The target is an ester cyclase from Chloroflexota.

Target sequence: MSTEDNKATVRRWIEEGGNQGNVAVFDELSAPNWVYHDPNFPDAHTLADYKRSITEARSAFPDFHTTIEDVIAEGDKVVMRSTWRGTNTGDFVTPMPLPATGKQVTVMTITIVRFAGGKAVEVWSVGDSLGLFQQLGLIPAPGQAS

Starting binder sequence: SPSEQEEAEDEILERVIRRARERIEEYERNGGDGKNAGQMAFIRAFLRAVEQYLAERRAARAAQ

Computed backbone of the complex, before any changes:
Amino acid sequence: MSTEDNKATVRRWIEEGGNQGNVAVFDELSAPNWVYHDPNFPDAHTLADYKRSITEARSAFPDFHTTIEDVIAEGDKVVMRSTWRGTNTGDFVTPMPLPATGKQVTVMTITIVRFAGGKAVEVWSVGDSLGLFQQLGLIPAPGQAS
Amino acid sequence: SPSEQEEAEDEILERVIRRARERIEEYERNGGDGKNAGQMAFIRAFLRAVEQYLAERRAARAAQ
Repeated sequence: MSTEDNKATVRRWIEEGGNQGNVAVFDELSAPNWVYHDPNFPDAHTLADYKRSITEARSAFPDFHTTIEDVIAEGDKVVMRSTWRGTNTGDFVTPMPLPATGKQVTVMTITIVRFAGGKAVEVWSVGDSLGLFQQLGLIPAPGQAS
Repeated sequence: SPSEQEEAEDEILERVIRRARERIEEYERNGGDGKNAGQMAFIRAFLRAVEQYLAERRAARAAQ
């Protein structure tokens, strides 16, 4: 599969799976041995764990939307810088139960996807969790503690 | 009003603290096995941070 095919897969992952909530598309786009690494979700590694996390995020942020800001592909990898936004009108479930705050958030994420045979097989991801909780009003924002 | 907004924000923080404690208690009641150990470590650290933030907010108001 070409690097352009791999980029197209990442765009479908974000648009159909993330933005439209069609988590079944992740089965189509992923190899059976797919594995996930995100330090903010240290117990989540399987595609089933990932699908649940997307469903829960969309429940906490019903207007959840991810914009791809940059996509770079080389060899068997795609690197994506993305920004997701939402309004916290639903309770959080994962990583912990949090009551809805009503706050709007904007969060940057960096993701690396490794491909084999045209399928996603391994994903590393990290988002700005500190910024998320600051924007939710649950911890002090920069300059707020002075 | 600003004091009503501050009280509403504190109430959210108190609910977050209560929900975090309930989750930790549930985990411990169920044996505290390692299946969700990473999630529990995160929740305990987050609880400490929110408790400290609420205490700091209250202390700042009491000093005025």

Every structure and binding outcome here comes from computation, not from experiment.

Following V16A, the binder is predicted to hold the target more tightly. V16, on the binder's first helix, lies against target L98 and P99. Alanine keeps only P99, while binder R19 gains packing against target D91. A smaller side chain may let the helix settle closer to this target loop. The mutant becomes the working design.

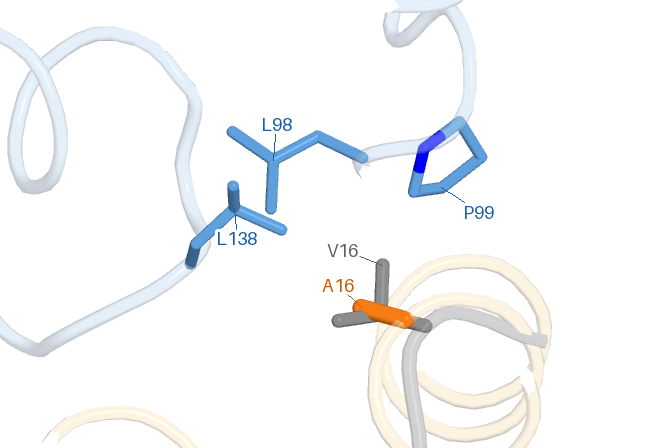
V16A beside target L98, P99 and L138, with the old side chain in gray, the new one in orange and target residues in blue. Here and below, any dashes link polar atoms that lie close in one sampled model; only those that persist from model to model count as bonds in the text.

Looking at F46L, the predicted binding verdict is favorable. On the binder's second helix, F46 touches target M96, L98 and L138, whereas leucine meets M96 and F133. Binder V50 now reaches target L138, and binder F42 trades target M96 for P95. Binder R19 and I43 lose their packing on target D91 and P97, respectively. Leucine is still hydrophobic but less bulky, which may help its neighbors fit this nonpolar patch. F46L is carried forward.

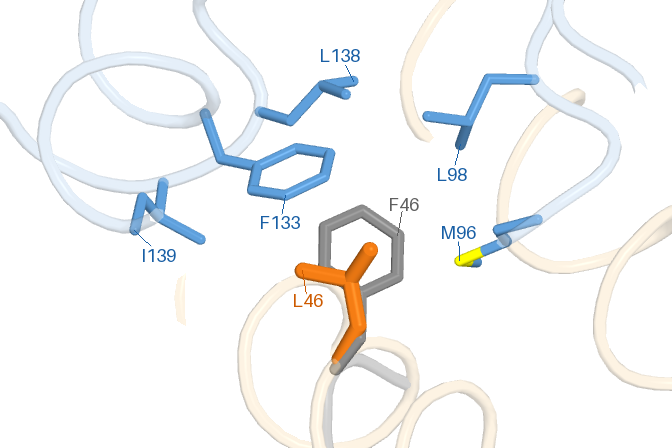
F46L among target M96, L98, F133, L138 and I139.

Q39K is predicted to make a much looser binder than the working design. Q39, early in the second helix, hydrogen-bonds through its backbone to target D43. With lysine there, no reliable bound arrangement emerges. A side-chain swap need not break a backbone bond, so the contacts leave the size of this loss unexplained. Q39 stays.

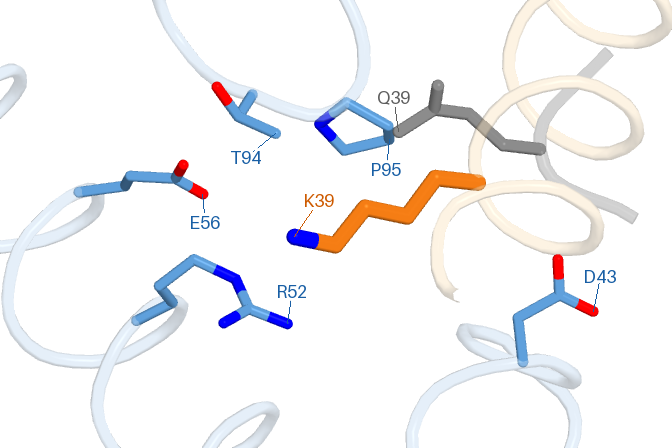
Q39K with target D43, R52, E56, T94 and P95.

What L13D+N36R produces is far weaker predicted binding. Binder L13, on the first helix, rests on target L138, and N36, in the loop between the helices, only grazes target D43. The mutant cannot be placed on the target with confidence. Putting a charged aspartate against leucine is a plausible cost, but the two mutations are not tested separately. Both are dropped.

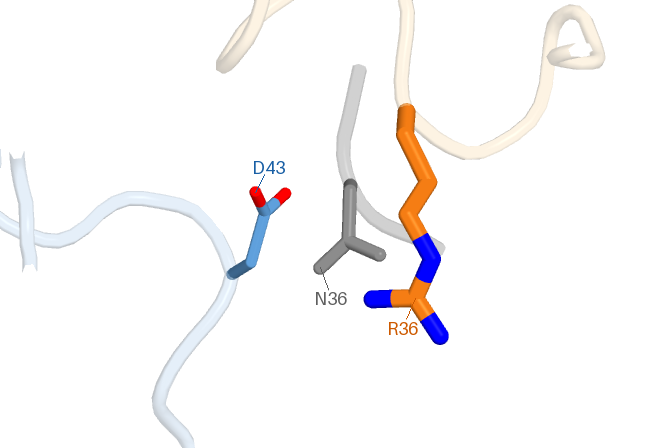
N36R near target D43, with the mutant overlaid on the earlier design's pose.

Following A37V, the binder is expected to bind much less tightly. A37 sits at the start of the second helix and has only a glancing contact with target D43, yet the valine mutant has no dependable docked structure. Interface contacts do not account for this. A β-branched side chain may disturb the beginning of the helix. Alanine is kept.

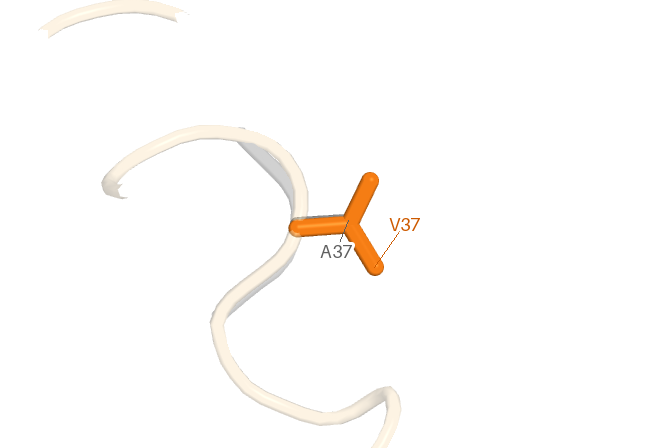
A37V, with no target residue close enough to be drawn.

For Y53F, the computed verdict is strongly unfavorable. Y53, farther along the second helix, lies across target L138, I139 and P140 and hydrogen-bonds to target Q144. Phenylalanine keeps the ring but lacks the hydroxyl, and the binding mode becomes uncertain. The missing hydrogen bond may contribute, although there is no trustworthy structure to confirm it. The mutation is rejected.

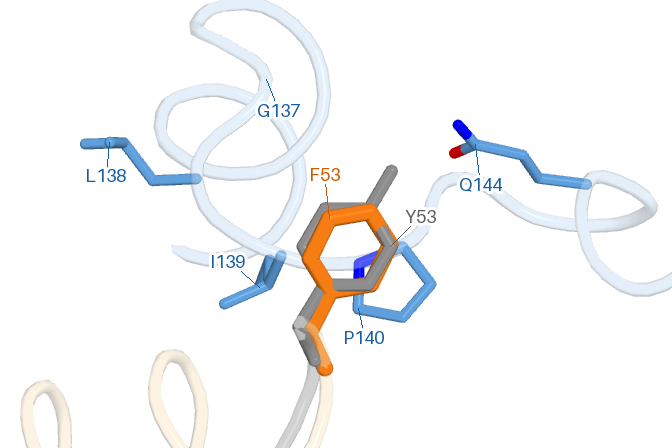
Y53F overlaid on the earlier design's pose, beside target G137, L138, I139, P140 and Q144.

Y53V likely makes a looser binder, according to the prediction. Valine still touches target I139 and P140 but gives up tyrosine's contacts with L138 and Q144. Binder L13 also loses target L138, while binder L46 gains target L98 and binder Q52 gains target P140. The short side chain seems to cover this loop less well. Valine also lacks a hydroxyl yet keeps a defined pose, so hydroxyl loss alone cannot explain the larger drop with phenylalanine. Y53 remains.

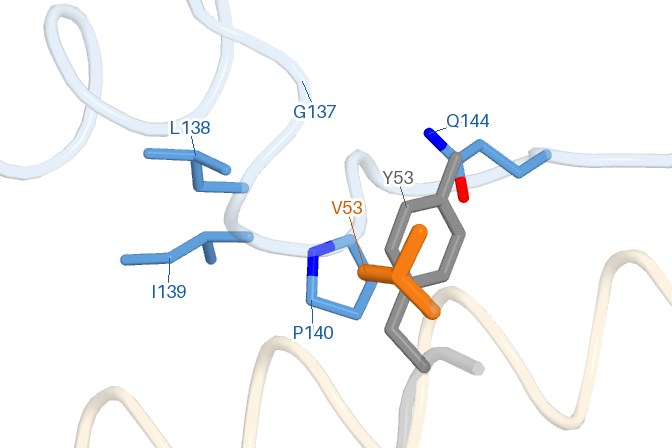
Y53V beside target G137, L138, I139, P140 and Q144.

What S1G+A20M yields in the model is much tighter binding. Binder position 1 has no lasting target contact with either residue. On the first helix, A20 touches target M96, while methionine extends to P97 and L98. Binder R23 gains hydrogen bonds to the backbone of target V93 and P95, and binder L46 gains target L98, although binder F42 loses target P95. The contacts suggest that a flexible, nonpolar side chain at position 20 fills space along this loop, but neither mutation is tested alone. Both enter the working design.

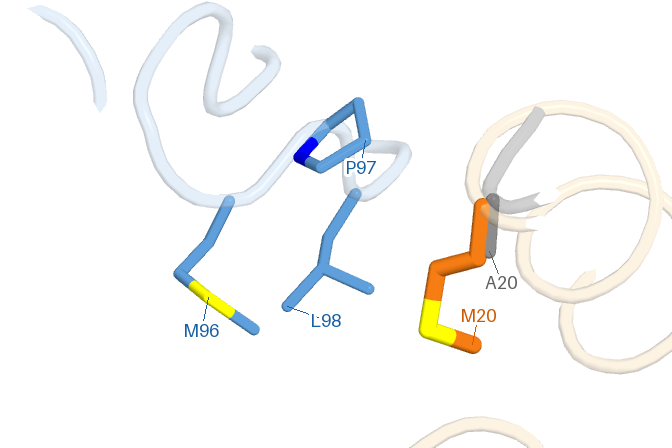
A20M against target M96, P97 and L98.

Following K35R, the binder is predicted to bind about as tightly as the working design. Lysine and arginine at this binder loop position both just brush target D43. The swap preserves the positive charge and adds no firm contact. K35 is retained.

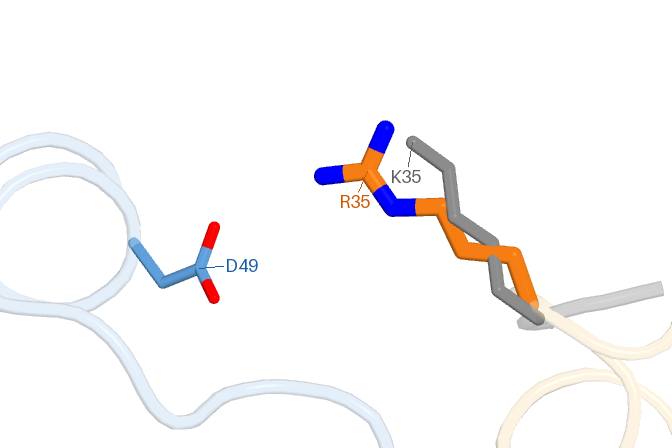
K35R with target D49.

Looking at M20R, the modelled verdict is very unfavorable. Binder M20 nestles against target P97 and L98, and with arginine no convincing complex forms. Arginine is long and flexible too, but its charged tip is probably a poor match for these nonpolar residues. This single mutation shows that the prediction is sensitive to position 20. M20 stays.

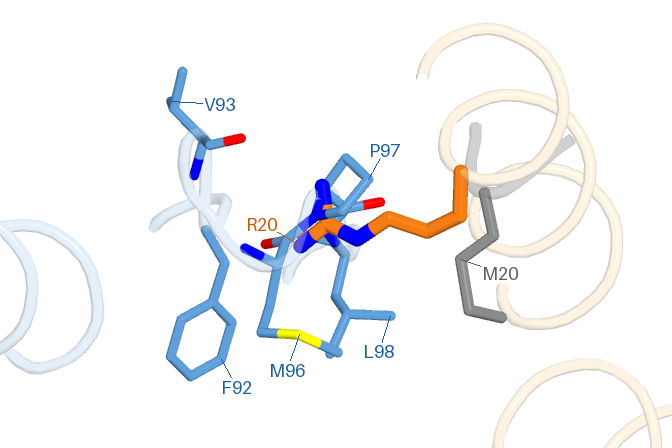
M20R overlaid on the earlier design's pose, near target F92, V93, M96, P97 and L98.

N36H+Q39R is expected to make a looser binder. Binder H36 skims target D43 as asparagine does, and binder R39 keeps glutamine's backbone bond to D43 and its packing on target P95. The losses lie elsewhere: binder G38 no longer hydrogen-bonds to target D43, nor binder R23 to the backbone of target P95. Larger side chains may shift the binder slightly, though neither mutation can be singled out. Since R39 permits a defined pose here, positive charge alone is an incomplete explanation for Q39K. The pair is discarded.

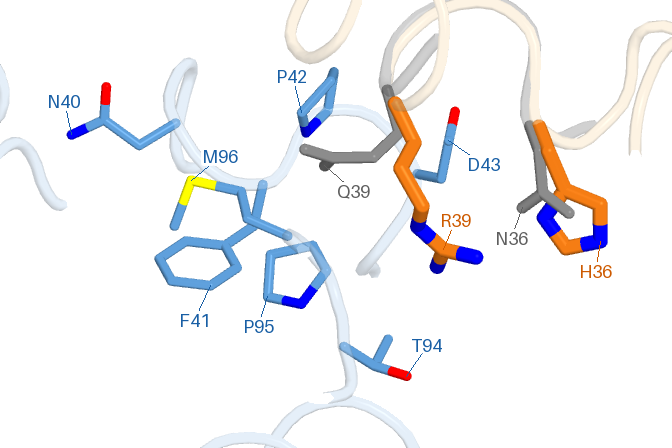
N36H+Q39R near target N40, F41, P42, D43, P95 and M96.

What I43Y+Y53H produces is weaker computed binding. On the second helix, tyrosine at 43 keeps isoleucine's contact with target M96 and adds P95. Histidine at 53 touches target L138, I139 and P140, as tyrosine does in the working design. Binder E9 gains a salt bridge to target K103. However, binder M20 loses target P97, binder L46 loses target L98, and binder R23 loses its bond to the backbone of target V93. The bulkier residue at 43 may displace the target loop, but histidine could share the cost. Neither mutation is kept.

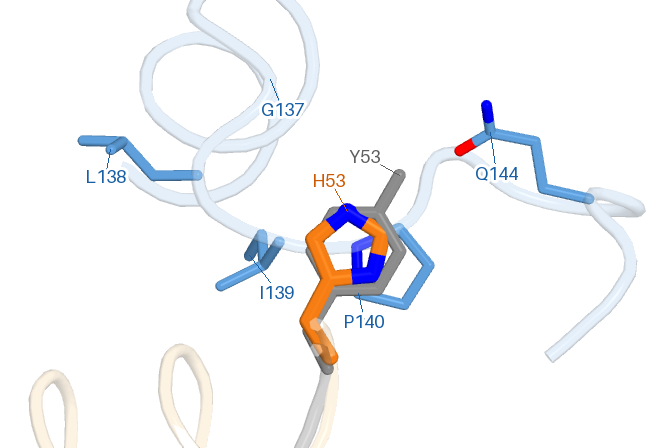
Y53H beside target G137, L138, I139, P140 and Q144.

Following G34P, predicted binding is about the same as for the working design. Neither glycine nor proline at this binder loop position makes steady contact with the target. The loop apparently accommodates the more rigid residue without benefit. G34 stays.

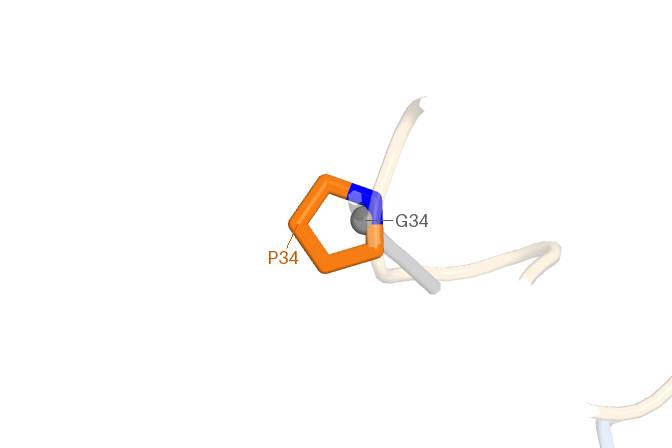
G34P, with no target residue near enough to be shown.

For R15K+M20Y, the predicted verdict is sharply unfavorable. On the first helix, R15 leans on target P99 and M20 on target P97 and L98. The double mutant has no well-defined position on the target. A rigid ring may fit poorly where methionine can bend, and lysine may not reproduce arginine's packing, but their effects cannot be separated. The working design is unchanged.

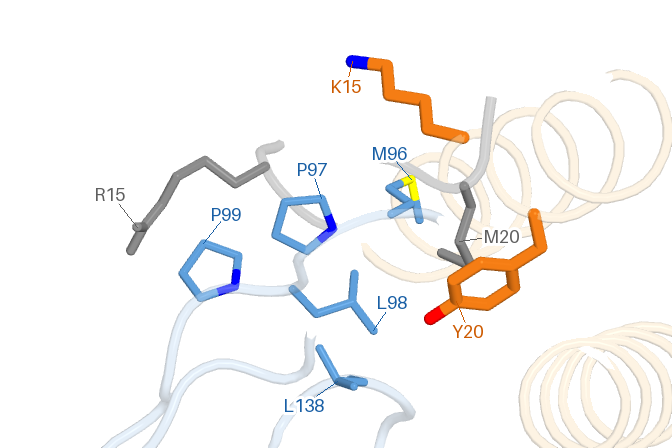
R15K+M20Y with target M96, P97, L98, P99 and L138.

Q5E leaves the binder neither appreciably tighter nor looser in the prediction. Position 5, early in the first helix, stays clear of the target with either residue, so the added negative charge has no evident partner there. Q5 is retained.

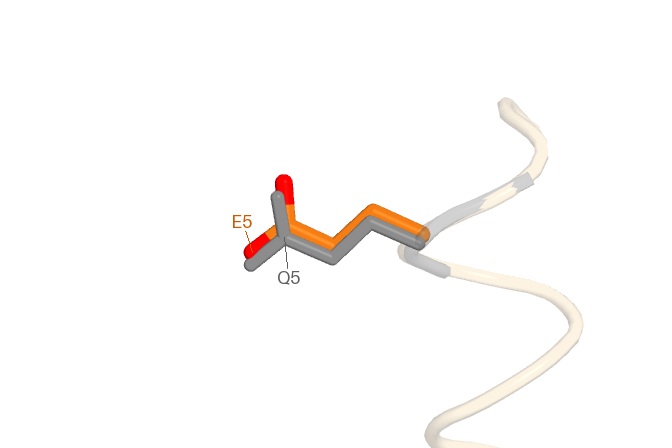
Q5E, with no target residue within drawing range.

What K35E gives is essentially unaltered predicted binding. Glutamate, like lysine, makes only marginal contact with target D43. With both arginine and a charge reversal tolerated, this binder loop position appears to contribute little electrostatically. K35 stays.

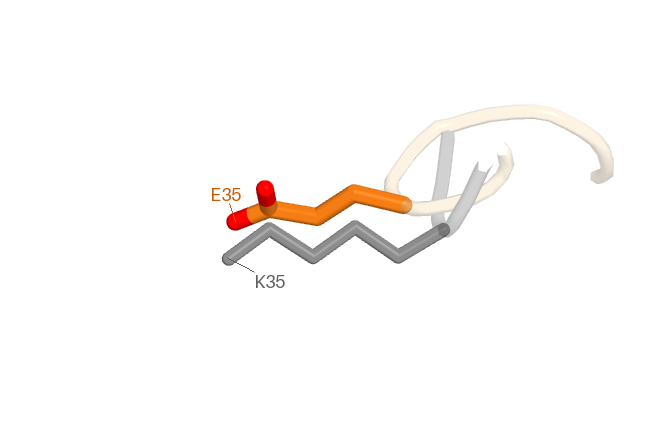
K35E, with no target residue close enough to appear.

The best design overall carries S1G+V16A+A20M+F46L. It is predicted to bind far better than the starting binder, and its interface is modelled with confidence.

Final binder sequence: GPSEQEEAEDEILERAIRRMRERIEEYERNGGDGKNAGQMAFIRALLRAVEQYLAERRAARAAQ

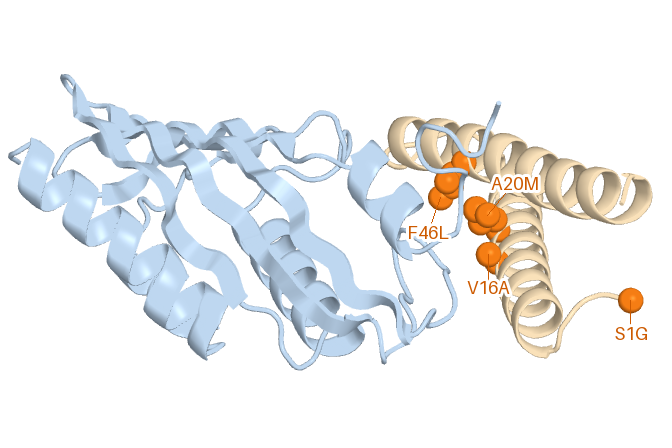
The final complex, with the target in pale blue, the binder in pale orange and side chains that differ from the start as orange spheres.

The predictions favor a binder that covers two largely nonpolar stretches of this target, P95 to P99 and F133 to P140, with carefully sized side chains. Along the first stretch, they favor small alanine at binder position 16 beside target P99, and flexible methionine at 20 against target P97 and L98. Binder R15 also rests on P99, and binder I43 covers target M96. Leucine is preferred to phenylalanine at binder position 46, between target L98 and F133. On the second stretch, binder F42 meets target F133, binder L13 and V50 meet target L138, and tyrosine is the best residue tried at 53 for spanning target L138 to P140.

Polar contacts border this packing in the model. Binder R19 forms a salt bridge with target D91, R23 bonds to the backbone of target V93 and P95, and the backbone of binder G38 and Q39 bonds to target D43.

The predictions argue against arginine at binder position 20, valine at 37, lysine at 39, and phenylalanine or valine at 53. They also disfavor L13D+N36R, N36H+Q39R, I43Y+Y53H and R15K+M20Y, though only as pairs. The substitutions tried at binder positions 5, 34 and 35 make little predicted difference.